The target is hemerythrin from Planctomycetota, possibly a single domain of the protein.

Target sequence: MAIQWTESLSVGVGTIDEQHKGIFSRVNNLLSAMAQGKGRDEVGKVIVFLADYVVKHFSAEEAIMAKNNYDGLPSQKAEHALFIKDFSALKKEFETKGVTPHLVIQVQQKICNWLTNHIGNEDKKIGAFLKMKV

Starting minibinder sequence: QSLAERYARIAREDPEMGRMFMAPLEFLMELAREERAAAGQSAEGSEEVEEATRRSLMSRLLPLYAQMVRLKRMFNSQ

Computed backbone of the complex, before any changes:
Amino acid sequence: MAIQWTESLSVGVGTIDEQHKGIFSRVNNLLSAMAQGKGRDEVGKVIVFLADYVVKHFSAEEAIMAKNNYDGLPSQKAEHALFIKDFSALKKEFETKGVTPHLVIQVQQKICNWLTNHIGNEDKKIGAFLKMKV
Amino acid sequence: QSLAERYARIAREDPEMGRMFMAPLEFLMELAREERAAAGQSAEGSEEVEEATRRSLMSRLLPLYAQMVRLKRMFNSQ
Repeated sequence: MAIQWTESLSVGVGTIDEQHKGIFSRVNNLLSAMAQGKGRDEVGKVIVFLADYVVKHFSAEEAIMAKNNYDGLPSQKAEHALFIKDFSALKKEFETKGVTPHLVIQVQQKICNWLTNHIGNEDKKIGAFLKMKV
Repeated sequence: QSLAERYARIAREDPEMGRMFMAPLEFLMELAREERAAAGQSAEGSEEVEEATRRSLMSRLLPLYAQMVRLKRMFNSQ
């Protein structure tokens, strides 16, 4: 257990920070369940949650970027579309085949890519931008 | 690099992650057995099928766990 939201990841917007904390909580629940060898139900819950919730989350981020004239908005929208496509595909696979070894590995891989690229890279840029506009 | 060497590197960098690795691997092994059974394949699992499955899953999990070690370091320190 494992990967925690910390204040250094704050983007300076309370609603976005709370949404990130909620996503980290779901990811850690999945990792904990897998470490206990009991991940089947939790994998399904995480997939459905992420596929539905990332659309709402990204829409909220994009609205804030647009309101503040963030010049990286087009790049962010392109990244968000790729993540939405990835998680939608995972949900469809889950609905078709249930929990399989391939699905469990892919869910974790897409989550890690999201944490690396979105949280660890792109959202830090947005956070720095917003803090400068204070 | 061999699977054993890749695992040893992870366990050296993050002993907790190294200790936790085996339970996820065994979970995936169980899912693979269930997948074979659901596809109508024989429940007679040979040691060869089990070992090939384990190597395949390890080769896919080890890079993922290495990435998790790096993310954990990035997010949880400094």

All structures and outcomes here are computed predictions, untested by experiment.

The first design mutates the starting binder with p.Ala23Gly, p.Glu35Asp, p.Lys72Met and p.Asn76Tyr. Originally Ala23 rests on target Ala35, Glu35 and Lys72 only graze the target, and Asn76 hydrogen-bonds to the target backbone at Ala2 and Gln4. Predicted binding is greatly reduced. Asp35 gains a salt bridge to target Arg40, but Gly23 makes little contact, Tyr76 drops the Ala2 bond, and binder Phe75 loses its backbone bond to target Thr6. These losses may outweigh the gain.

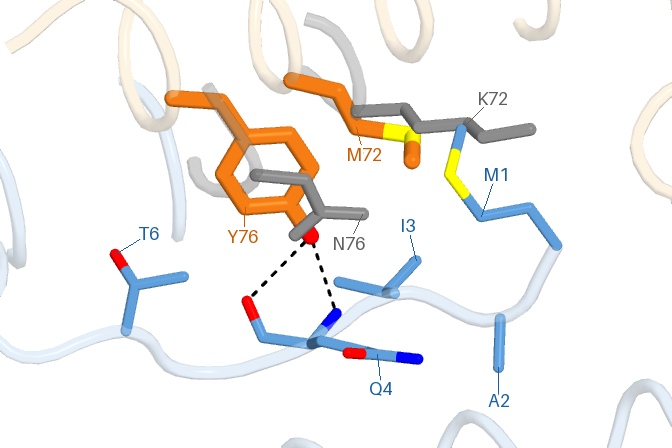
Mutations p.Lys72Met and p.Asn76Tyr near target Met1, Ala2, Gln4 and Thr6, with old side chains gray, new ones orange and target residues blue. Here and below, any dashes link polar atoms that lie close in one sampled model; the text follows the consensus of the predictions, so the two can differ.

Again from the start, p.Arg60Tyr and p.Leu64Arg replace residues lying against target Ile105 and against target Gln108, Gln109 and Cys112, respectively. The design is far inferior by the score. Tyr60 keeps Ile105, but Arg64 retains only Gln109, and binder Gln67 loses its hydrogen bond to that residue. A long, charged side chain probably fits poorly where leucine packed.

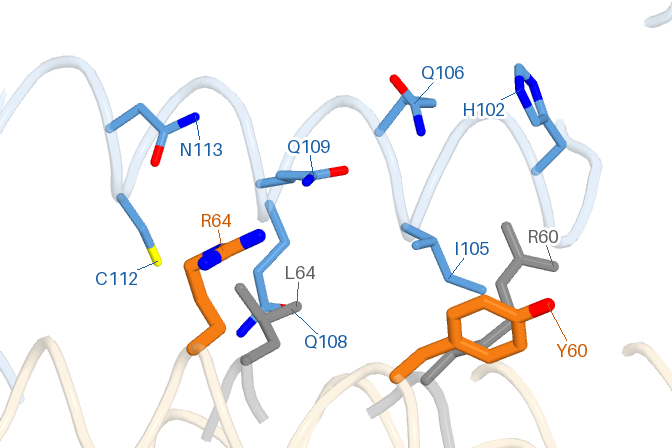
Mutations p.Leu64Arg and p.Arg60Tyr beside target Ile105, Gln108, Gln109 and Cys112.

Next come p.Ala23Val, p.Phe27Trp, p.Met68Leu and p.Phe75His. Besides Ala23, these replace Phe27, on target Gly39, Arg40 and Val104; Met68, on target Leu31, Gln108 and Cys112; and Phe75, nestled among target Ile3, Leu9, Phe24, Leu115, Ile119 and Gly120. The set is predicted to be damaging. Leu68 trades its partners for Ile3, and His75 packs only on Leu9, suggesting that histidine is too polar for this hydrophobic pocket.

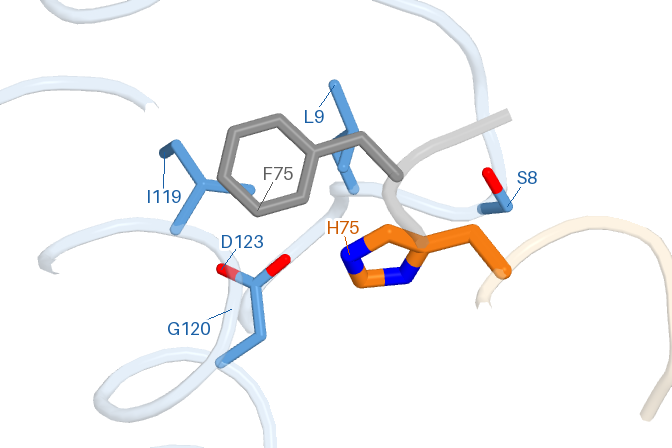
Mutation p.Phe75His near target Leu9, Ile119 and Gly120, with the old binder overlaid on the new pose.

Mutations p.Glu35Met, p.Leu57Val, p.Leu61Arg and p.Leu71Gln alter three peripheral residues and Leu71, which sits against target Ile3, Cys112, Leu115 and Thr116. Predicted binding falls sharply. The binder cannot be placed reliably, so new contacts are unknown, though a polar amide on Leu71's largely nonpolar patch is a plausible cause.

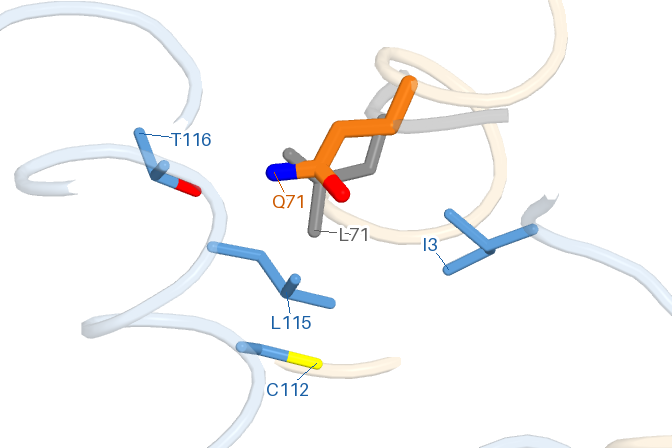
Mutation p.Leu71Gln by target Cys112, Leu115 and Thr116, with the variant overlaid on the earlier pose.

Another design combines p.Ala23Phe, p.Ala32Lys, p.Leu57Met and p.Gln67Asn. Ala23 meets target Ala35, Ala32 and Leu57 skim target Pro101, and Gln67 hydrogen-bonds to target Gln109 and Thr116. By the score it is much inferior, and no dependable pose emerges. The shorter Asn67 might fail to reach its partners, or Phe23 might crowd the surface.

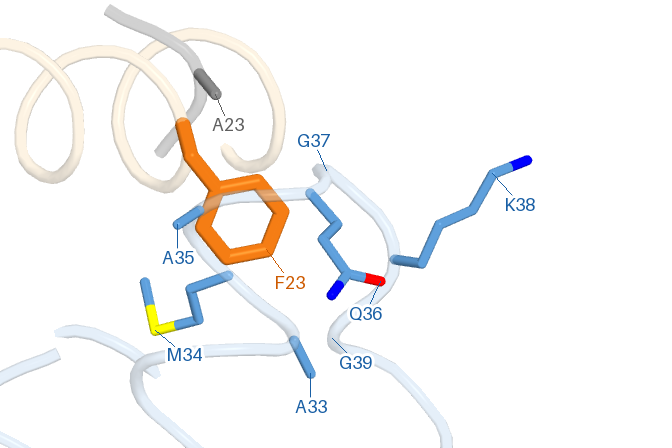
Mutation p.Ala23Phe near target Met34 and Ala35, with the variant overlaid on the earlier pose.

The pair p.Lys72Glu and p.Asn76Tyr changes the residues facing the target's N-terminus, where Lys72 brushes the first residues and Asn76 bonds to the backbone. Predicted binding is reduced. Both replacements make only glancing contact, and binder Met68 leaves target Leu31 and Gln108. A small amide seems better suited than a ring to this stretch of backbone.

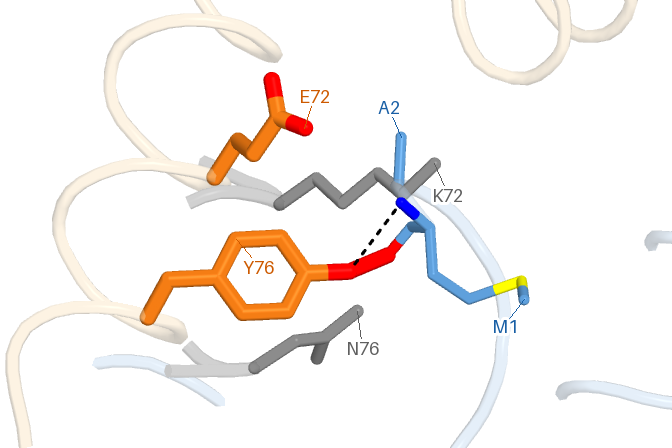
Mutations p.Asn76Tyr and p.Lys72Glu near target Met1 and Ala2, with the old binder overlaid on the new pose.

With p.Arg60Tyr and p.Phe75Tyr, tyrosines replace the arginine on target Ile105 and the phenylalanine in the pocket. This design is inferior by the score. Tyr75 hydrogen-bonds to the backbone of target Leu115 but gives up packing on Ile3 and Ile119, while binder Gln67 loses target Gln109. Either mutation could be responsible.

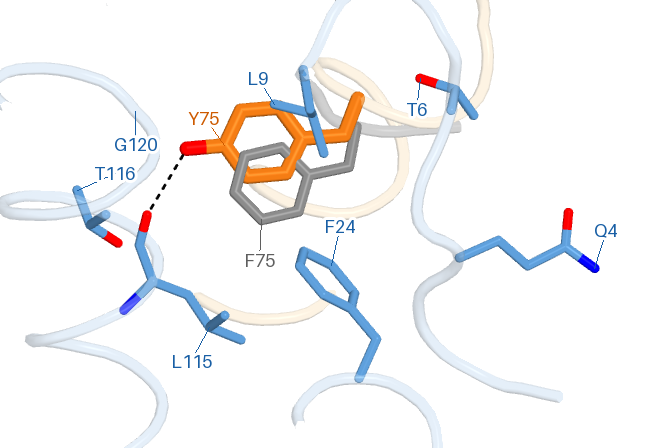
Mutation p.Phe75Tyr among target Thr6, Leu9, Phe24, Leu115 and Gly120.

Mutations p.Leu71Gln and p.Phe75Ile change neighboring hydrophobic residues, both touching target Ile3 and Leu115. They are predicted to be severely damaging. Gln71 packs only on target Thr116 and Ile75 only on target Leu9, so lost nonpolar burial is the likely explanation. The starting binder is still the running best.

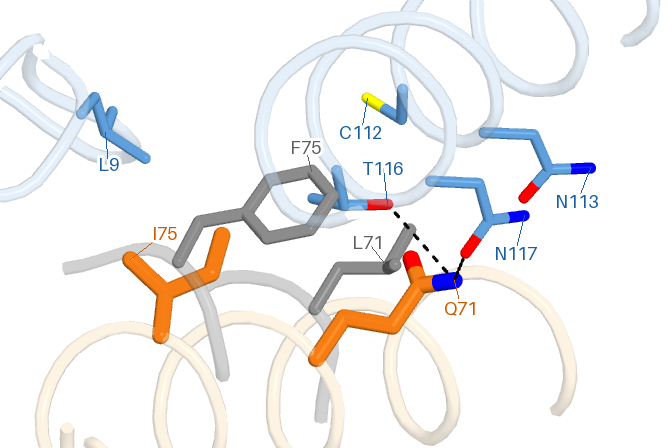
Mutations p.Phe75Ile and p.Leu71Gln near target Leu9, Cys112 and Thr116, with the old binder overlaid on the new pose.

In the next design, p.Pro24Asn replaces a helical proline resting on target Met34, and p.Glu47Pro a residue without lasting target contact. Predicted binding is improved, and both mutations enter the running best. Asn24 hydrogen-bonds to target Gln108, binder Met20 gains target Ala2 and Leu31, and binder Phe27 gains target Met34. The new bond and a more relaxed helix may explain this, although an indirect contribution from Pro47 cannot be excluded.

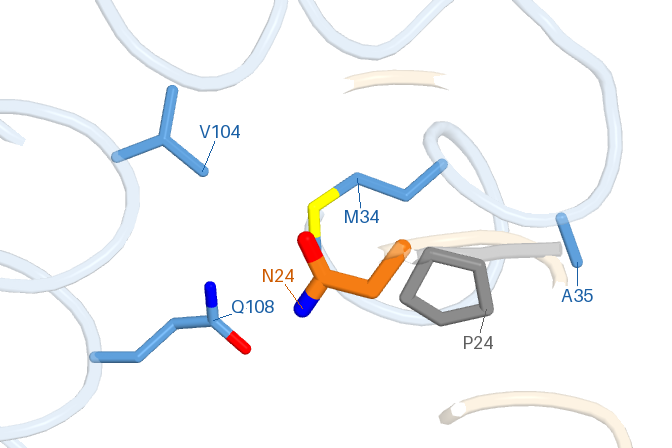
Mutation p.Pro24Asn beside target Met34 and Gln108.

On this background, p.Asn24Glu and p.Phe75Tyr alter the new partner of target Gln108 and the ring in the pocket. Predicted binding is essentially unchanged, and neither is kept. Glu24 preserves the hydrogen bond and touches target Met34, while Tyr75 again bonds to the backbone of target Leu115. The pocket can apparently accommodate tyrosine, at least in this combination.

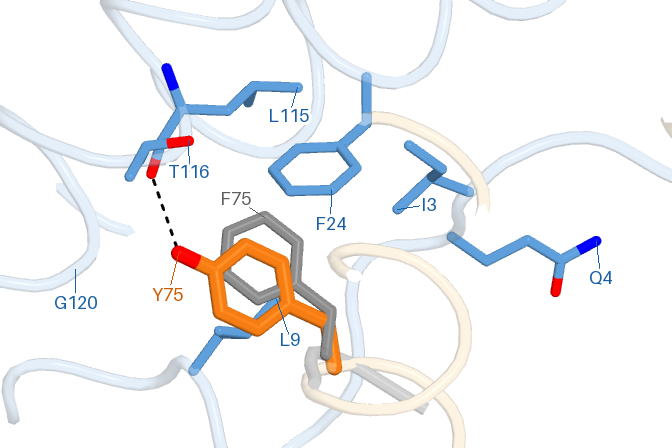
Mutation p.Phe75Tyr surrounded by target Ile3, Leu9, Phe24 and Leu115.

Mutations p.Glu16Asp, p.Ala23Arg, p.Asn24Gln and p.Arg70Glu follow. Glu16 grazes target Met1, Ala23 and Asn24 meet target Ala35 and Gln108, and Arg70 has no regular partner. The set is predicted to be tolerated, without displacing the running best. Arg23 bonds to the Ala35 backbone and Gln24 still bonds to Gln108, suggesting room here for longer polar side chains.

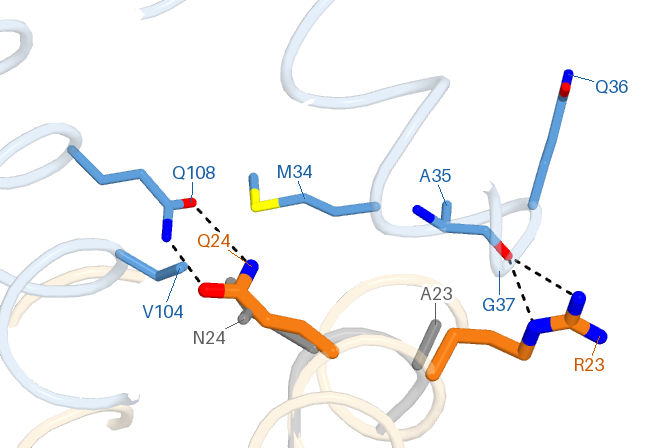
Mutations p.Asn24Gln and p.Ala23Arg near target Met34, Ala35 and Gln108.

The pair p.Ala23Met and p.Leu71Pro replaces the alanine on target Ala35 and the leucine on target Cys112, Leu115 and Thr116. The score ranks it far inferior. Met23 keeps its contact, whereas Pro71 holds none, and binder Gln67 loses target Gln109 and Cys112. Proline probably both strips away the packing and distorts the helix.

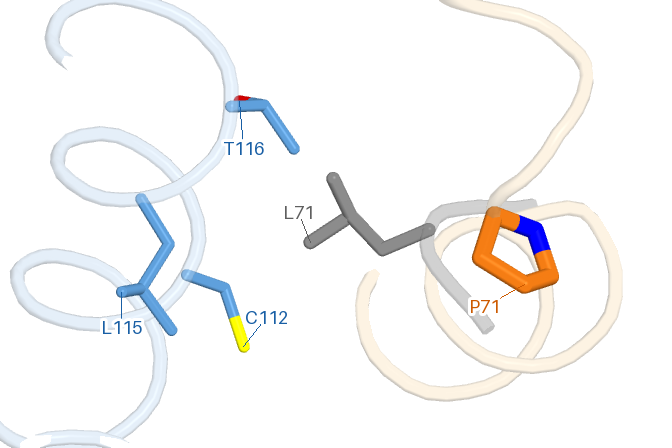
Mutation p.Leu71Pro opposite target Cys112, Leu115 and Thr116.

Next are p.Asn24Gln, p.Leu28Ala, p.Arg60Glu and p.Ser77Asn. Asn24 bonds to target Gln108, Leu28 covers target Pro101, Val104 and Ile105, Arg60 also touches Ile105, and Ser77 lies free. Predicted binding stays about level, so the running best stands. Gln24 lacks the hydrogen bond and Ala28 hardly reaches the target, but binder Leu31 and Leu61 pick up Val104 and Ile105, perhaps compensating.

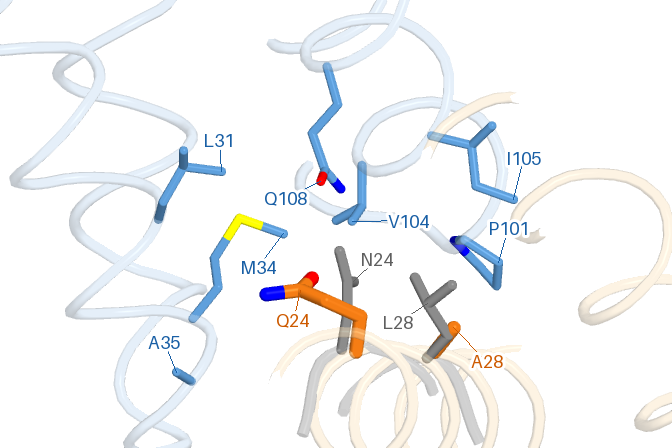
Mutations p.Asn24Gln and p.Leu28Ala near target Met34, Pro101, Val104, Ile105 and Gln108.

A further design carries p.Glu16Asp, p.Leu31Ile, p.Leu64Phe and p.Met68Pro. Glu16 is peripheral, binder Leu31 lies along target Val99 to Pro101, and Leu64 and Met68 share target Gln108 and Cys112. Predicted binding is drastically reduced, and the binder's placement is uncertain. A proline within the contact helix is the likeliest cause, though the others may contribute.

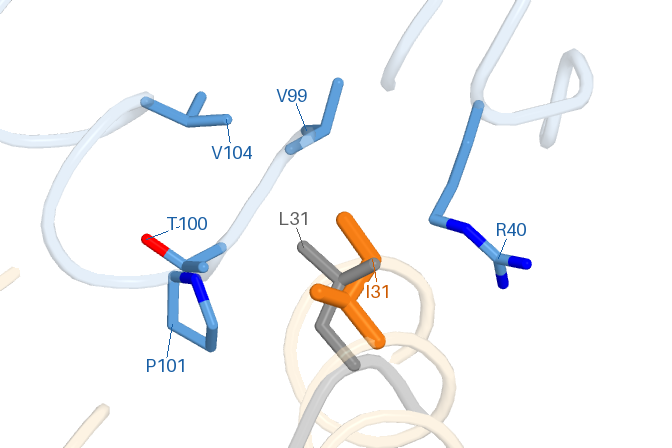
Mutation p.Leu31Ile near target Arg40, Val99, Thr100 and Pro101.

Mutations p.Met68Asn and p.Leu71Tyr replace the nonpolar residues flanking target Cys112. They are predicted to be damaging. Asn68 scarcely reaches Cys112, Tyr71 packs only on target Thr116, and binder Gln67 loses its bond to that threonine. This surface appears to prefer flexible aliphatic side chains to a short amide and a broad ring.

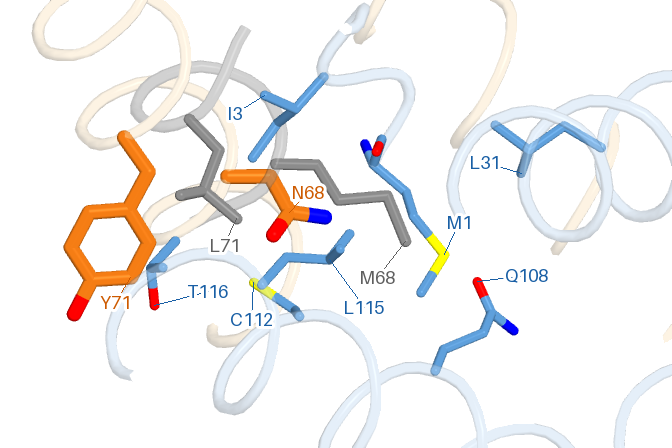
Mutations p.Leu71Tyr and p.Met68Asn facing target Leu31, Cys112, Leu115 and Thr116.

Then come p.Met20Leu, p.Glu44Lys, p.Arg60Glu and p.Met74Arg. Met20 touches target Ala2 and Leu31, Arg60 touches target Ile105, and the other two have no persistent partner. The design is superior by the score and becomes the running best. Leu20 keeps target Leu31, Glu60 keeps Ile105, and Arg74 grazes target Thr116, while binder Met17 and Glu35 gain target Ile3 and Pro101. These modest shifts do not show which mutation helps.

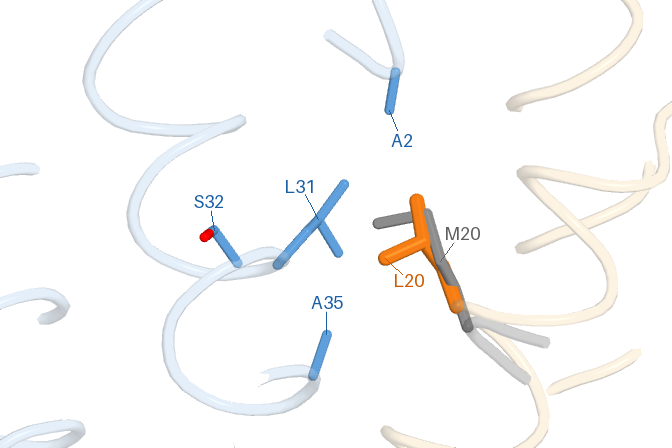
Mutation p.Met20Leu near target Ala2, Leu31 and Ala35.

Building on it, p.Glu16Leu, p.Tyr65Thr, p.Lys72Leu and p.Phe75Leu replace two marginal contacts, the lysine on target Ala2 and the ring in the pocket. Predicted binding is reduced. Leu72 packs on target Met1 and Ile3, but Leu75 only brushes target Ile3 and Leu9, and binder Met17 loses its hold on the N-terminus. Hydrophobicity without the ring's reach seems insufficient at position 75.

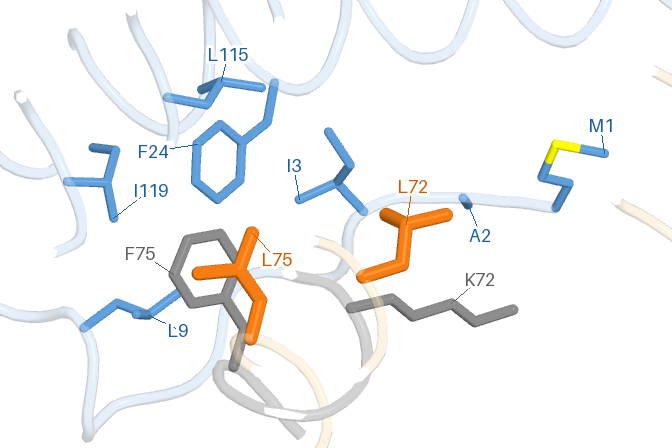
Mutations p.Phe75Leu and p.Lys72Leu near target Met1, Ile3, Leu9, Phe24 and Ile119.

The best design overall carries p.Met20Leu, p.Pro24Asn, p.Glu44Lys, p.Glu47Pro, p.Arg60Glu and p.Met74Arg. It is superior to the start by the score, and its interface is predicted with confidence.

Final sequence: QSLAERYARIAREDPEMGRLFMANLEFLMELAREERAAAGQSAKGSPEVEEATRRSLMSELLPLYAQMVRLKRRFNSQ

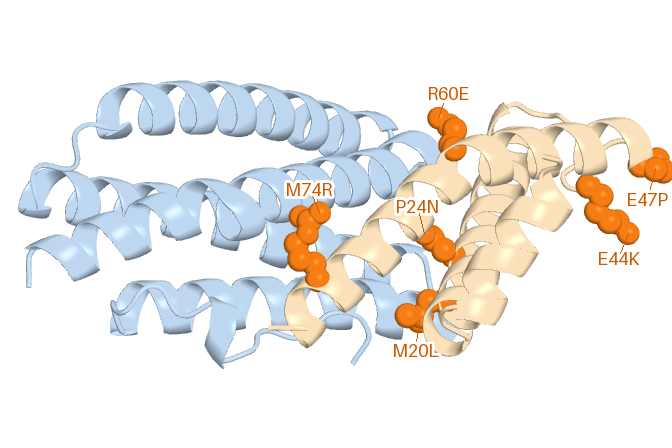
The final complex, with the target pale blue, the binder pale orange and side chains that differ from the start as orange spheres.

The predictions favor a binder whose third helix lays Leu64, Met68 and Leu71 around target Cys112, offers Gln67 for hydrogen bonds to target Gln109 and Thr116, and sets a phenylalanine, or possibly tyrosine, at position 75 against target Leu9 and Phe24. On the second helix, they favor a polar residue at 24 within reach of target Gln108, and the best design retains Phe27 and Leu31 for packing and Glu34 for a salt bridge to target Arg40. Leu28 appears more dispensable. Glutamate suits position 60, whereas tyrosine there or at 76 appears only in inferior designs. Since mutations always came in groups, each preference is an inference, but the predictions argue against proline or polar residues at 68 and 71, arginine at 64, and histidine or aliphatic residues at 75.